Interviewer: A tryptophan stands out in this site on the divalent-cation tolerance protein CutA, from Pseudomonadota.

The target reads: MSGLVTLYVTCADHAEAESIARHLVAQHLAACANIWGGITSVYRWQGGIETGREVALLLKTRADLIDEASAAIRARHSYDVPCIVAWPIVGGDGDYCDWVAAETRKG

The starting nanobody reads: EVQLVESGGGLVQTGGSLRLSCTASGSISIFLRMGWYRQVPGTQYELVAGITRKGNIIYEDSVKGRFTISRDNAKNTLYLQMNSLKPEDTGMYYCAGLIKRGNNPSWGQGTQVTVSS

Folding the sequences together gives this model.
Amino acid sequence: MSGLVTLYVTCADHAEAESIARHLVAQHLAACANIWGGITSVYRWQGGIETGREVALLLKTRADLIDEASAAIRARHSYDVPCIVAWPIVGGDGDYCDWVAAETRKG
Amino acid sequence: EVQLVESGGGLVQTGGSLRLSCTASGSISIFLRMGWYRQVPGTQYELVAGITRKGNIIYEDSVKGRFTISRDNAKNTLYLQMNSLKPEDTGMYYCAGLIKRGNNPSWGQGTQVTVSS
């Protein structure tokens, strides 16, 4: 177990994703972020199914920071109920994983 | 069909101030977020400042402490007070509003801000 997670967040646009990413990295709540544009989202809304365009944001951080990072993301997110979920990193390149741990807050 | 019209841009010297206004044709309370974006030609749009329907205020780190976003719901107007302007603040400034997730934001036509040395 690496003790690391990827936080997966969907955002309204690239500017929102980058704003959130820059803030979390600056606060050492994440080591880095990847932003993937042009995702198609399908979701249930007010009794129907809708299709829209969103931007994916992936943040690398420690598992013990999930709650604090999620709160920081939510505070800057435009949606009332944003997608913020964690995917465990079960393993990876040792130097990379060490770097993620080194670049994030200590408890 | 809410339309957004920006005003207040112009040429100003380093250290100067400008106040941008964004007047909506209808109620601004419908937006999940209103914000100011800027672009230097050849770059991506940057979210400079935003205010959510719940009242959370967001600033890009480079403008925090210098810029102030505010809104007047009775006048359907969003403001950006820009103080201590720097040449790197030069760009086209857009007012934008997001009504719901998955939709494109509504954008104004933009107002030019130019900060001279």

What kind of evidence do we have?

Designer: All structures and shifts in binding come from computation, not experiment. Each mutant is compared with its parent, the best design so far.

Interviewer: Binder L32, in CDR1, grazes target S78 and D80. What does L32I do?

Designer: It is expected to hurt. No reliable pose emerges, so the cause is unclear.

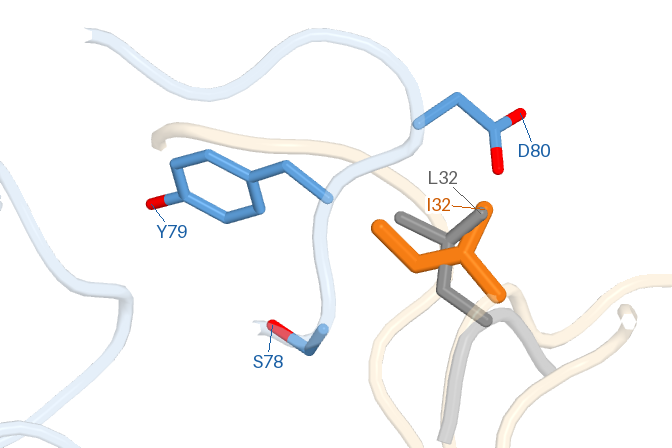
L32I near target S78, Y79 and D80, with the old side chain gray, the new orange and target residues blue. Here and below, any dashes link polar atoms that lie close in one sampled model; a bond that most other predictions lack is treated as absent in the text.

Interviewer: And L32E, at the same spot?

Designer: Predicted affinity is lower, again without a dependable pose. Target D80 may repel the carboxylate.

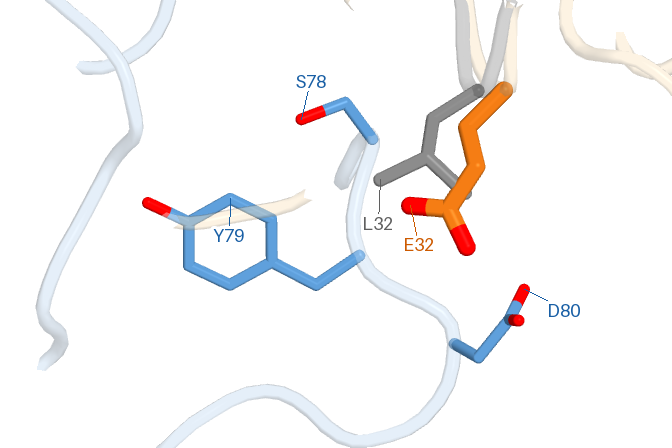
L32E, laid onto the parent's pose, near target S78, Y79 and D80.

Interviewer: Suppose L32I comes with K100Y, replacing a CDR3 lysine that pairs with target E50?

Designer: The calculation favors this mutant, which becomes the parent. Binder Y100 lies against target Y43 and W45, binder I32 meets target Y79, and CDR2 contacts shift. Since L32I alone is disfavored, the aromatic packing probably outweighs the lost salt bridge.

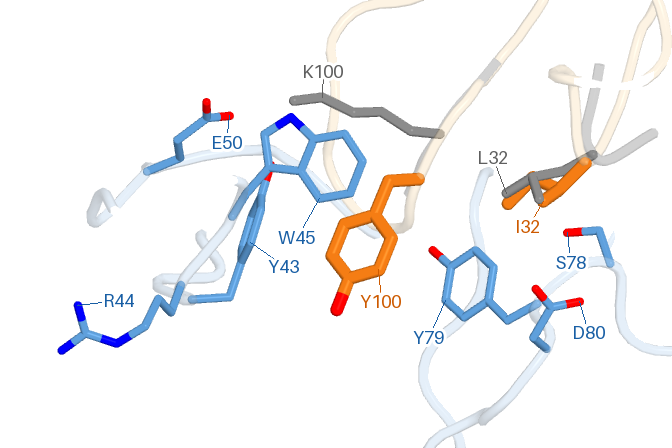
K100Y and L32I near target Y43, W45, E50 and Y79.

Interviewer: What about R101F with N103K? Both original residues hydrogen-bond to target Y43, and the arginine also reaches target Y79 and the V81 backbone.

Designer: They are predicted to diminish binding greatly. The binder cannot be placed confidently, perhaps because those hydrogen bonds position CDR3.

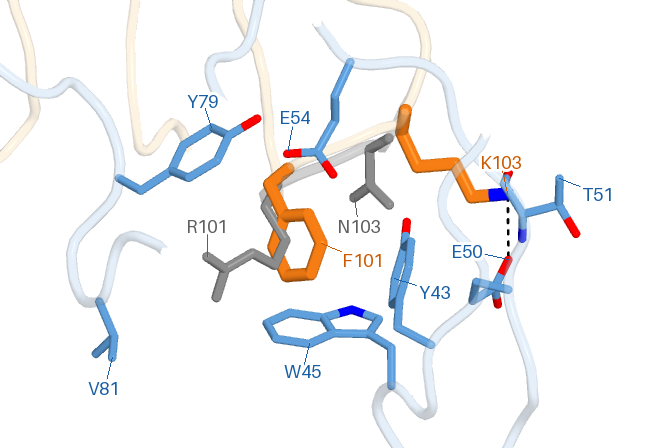
R101F and N103K near target Y43, Y79 and V81.

Interviewer: I32A and I99V shorten side chains resting on target Y79 and W45, respectively. What follows?

Designer: Predicted affinity is much lower, with no trustworthy pose. Trimming both plausibly removes too much nonpolar contact with the rings.

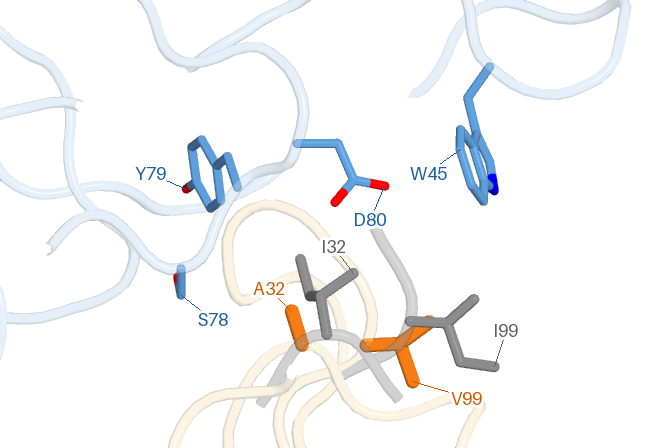
I32A and I99V near target W45 and Y79.

Interviewer: How about N56V with N104P? Binder N56, in CDR2, touches target R76 and hydrogen-bonds to the A75 backbone, while binder N104 has no lasting contact.

Designer: The pair is predicted to stabilize the complex and carries forward. The valine still meets target R76, and binder G102 gains a backbone hydrogen bond with target R53. Proline makes no steady contact but might stiffen CDR3, though neither swap can be credited alone.

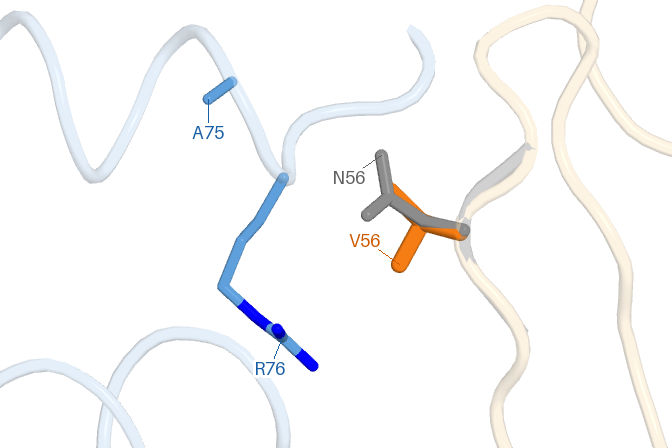
N56V near target A75 and R76.

Interviewer: Binder R33 pairs with target D13 and touches S78, and binder K54 hydrogen-bonds to the target backbone at R74, H77 and Y79. What of R33E with K54E?

Designer: The calculation strongly disfavors them and settles on no clear pose. Glutamates would likely repel target D13 and cannot donate hydrogen bonds to backbone carbonyls.

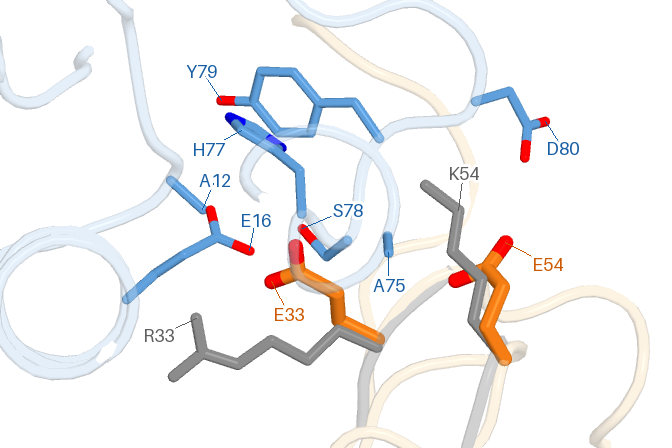
R33E and K54E, laid onto the parent's pose, near target E16, H77, S78 and Y79.

Interviewer: And I99F with G102D, where the isoleucine rests on target W45 and the glycine bonds to the backbone of target R53?

Designer: They are expected to hurt badly. The phenylalanine finds no steady partner, and binder N103 loses its bonds to target Y43. The aspartate presses against target Y43, G52 and E54, and that last residue may repel it.

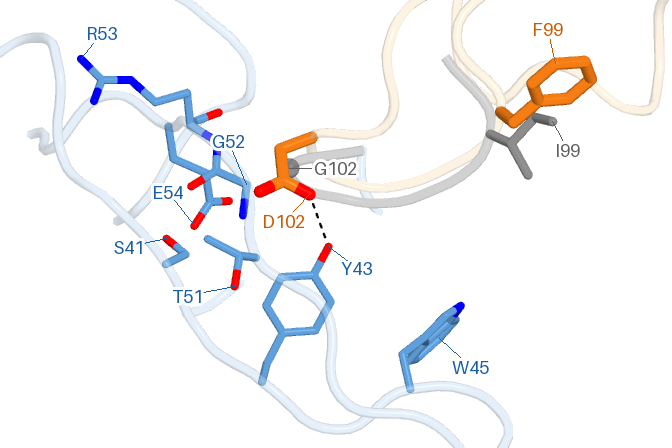
G102D and I99F near target Y43, W45, G52 and E54.

Interviewer: Binder P105, in CDR3, has no persistent target contact. What does P105D do?

Designer: It is predicted to boost binding and joins the parent. The aspartate has no steady partner either. Elsewhere, binder I58 gains contact with target E16 and binder R101 regains its bond to target V81, while several other CDR3 contacts fade. These shifts don't clearly explain the gain.

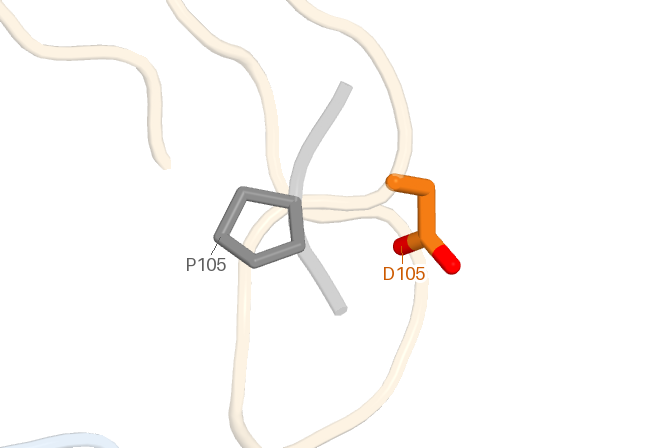
P105D, with no target residue close enough to draw.

Interviewer: What about R33Q with N103Y? The arginine pairs with target D13, and the asparagine now just brushes target R53.

Designer: Predicted affinity is far lower. Glutamine keeps the contact with target S78, and tyrosine only skims target R53, so the missing salt bridge is the likeliest cause.

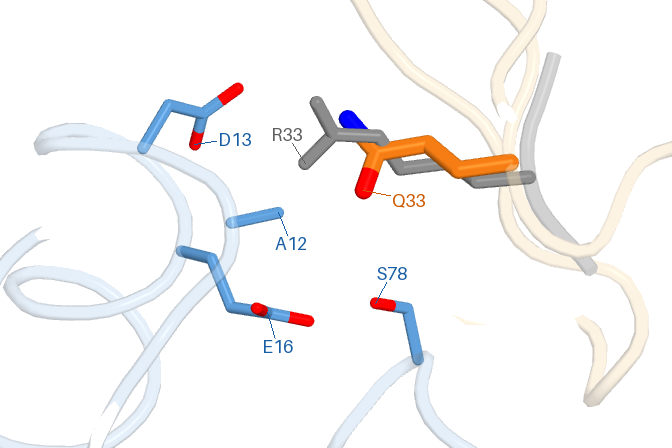
R33Q near target D13, E16 and S78.

Interviewer: Binder I32 sits against target S78 and Y79, and binder I58 against the target helix at A15, E16 and S19. How do I32Y and I58V fare?

Designer: They are predicted to destabilize the complex severely. No convincing pose remains, possibly because tyrosine is too bulky beside the target loop.

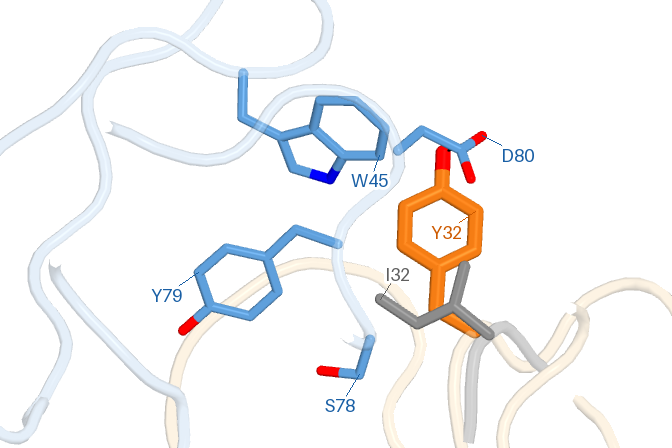
I32Y near target W45, S78, Y79 and D80.

Interviewer: Take I58K at that same helix, with T52W, whose threonine touches target S78.

Designer: That mutant is heavily disfavored by the calculation. Tryptophan still meets target S78. Lysine hydrogen-bonds to target S19 but lies near the positive R76, and binder L47 leaves target A15. Repulsion and lost packing may both contribute.

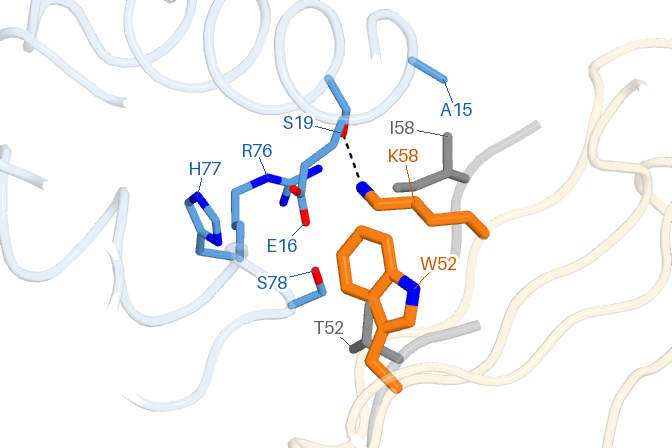
I58K and T52W near target A15, S19, R76 and S78.

Interviewer: And R33Y with I99M? The arginine has its salt bridge, while the isoleucine now scarcely reaches target W45.

Designer: These swaps are expected to hurt. Methionine has no stable contact, while tyrosine touches target A12, D13 and S78. Its hydrogen bond to D13 probably cannot replace a charge pair.

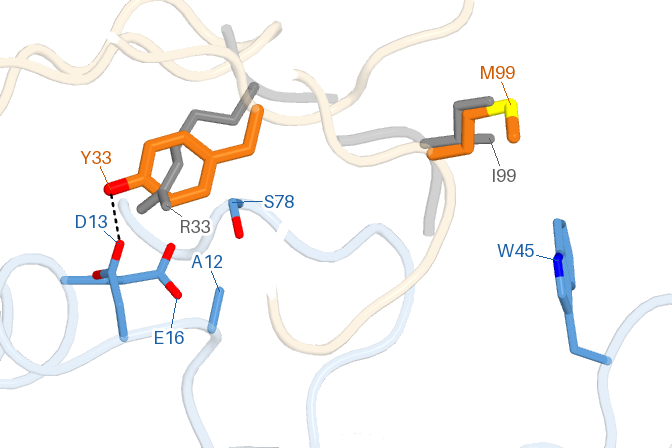
R33Y and I99M near target A12, D13, W45 and S78.

Interviewer: What if I99H, at that glancing contact, accompanies Y100V, replacing the ring against target Y43 and W45?

Designer: Binding is predicted to diminish sharply. Histidine has no steady partner, and valine keeps only target W45, suggesting that it is too small to span both rings.

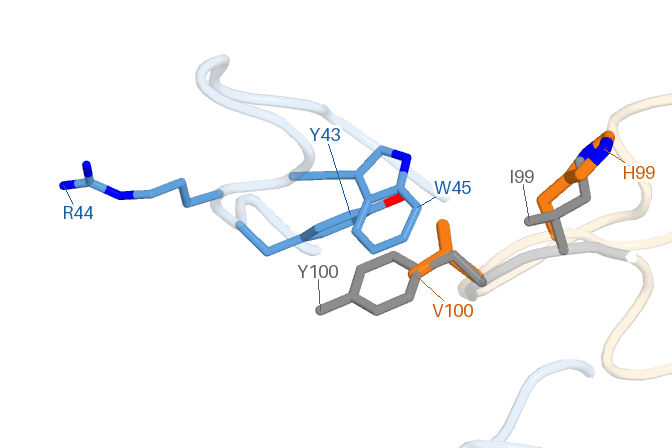
Y100V and I99H near target Y43, R44 and W45.

Interviewer: What does N103E do alone, where the asparagine brushes target R53?

Designer: Predicted affinity is essentially unchanged, and the parent stays. Glutamate also just grazes that arginine, apparently forming no salt bridge.

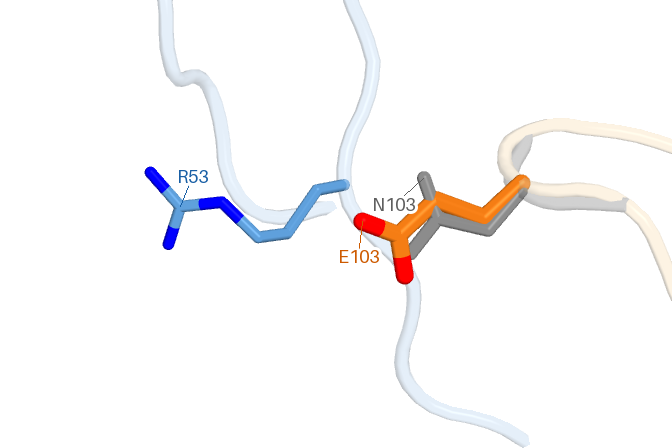
N103E near target R53.

Interviewer: And T52S with I58V, trimming the side chains on target S78 and the helix around A15?

Designer: The calculation rates them about level with the parent, so neither is kept. Serine retains target S78, and valine only A15. That tolerance points toward I32Y as the trouble in the earlier pairing with I58V.

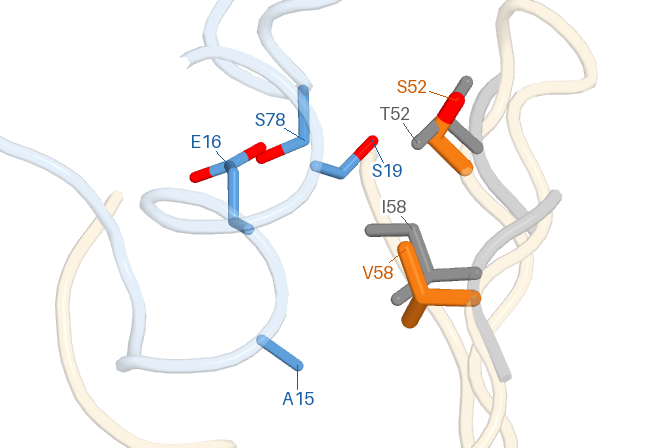
I58V and T52S near target A15, E16, S19 and S78.

Interviewer: Which design is best overall?

Designer: The one carrying L32I, N56V, K100Y, N104P and P105D. Its predicted affinity is much higher than the starting design's, with moderate confidence in the modelled interface.

Its sequence is: EVQLVESGGGLVQTGGSLRLSCTASGSISIFIRMGWYRQVPGTQYELVAGITRKGVIIYEDSVKGRFTISRDNAKNTLYLQMNSLKPEDTGMYYCAGLIYRGNPDSWGQGTQVTVSS

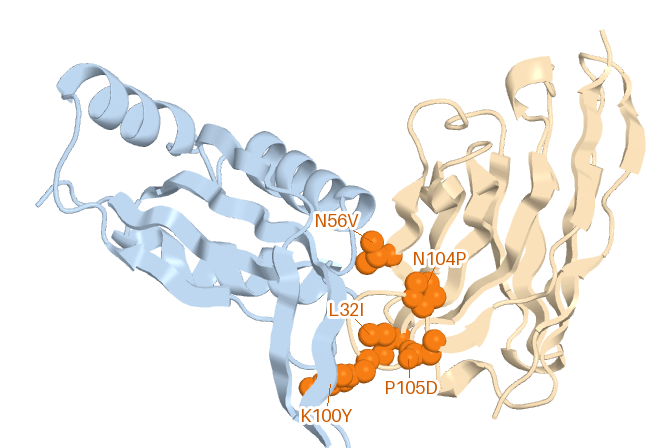
The final complex, with the target pale blue, the binder pale orange and side chains changed from the start as orange spheres.

Interviewer: So what does this target want from a binder?

Designer: Counting sequentially along the nanobody, as throughout, the predictions favor an aromatic at 100 spanning target Y43 and W45, and arginine at 33 pairing with target D13. Modest aliphatic side chains suit binder 32, 56 and 58, facing target Y79, R76 and A15, though isoleucine at 32 is favored only alongside Y100.

They also support keeping binder K54 and R101, which hydrogen-bond to the target backbone, and glycine at 102, although that evidence comes from paired swaps. Binder R53 pairs with target D80 but is untested. The calculations argue against acids near target D13, E54 or D80, positive charge beside target R76, and a bulky ring at binder 32.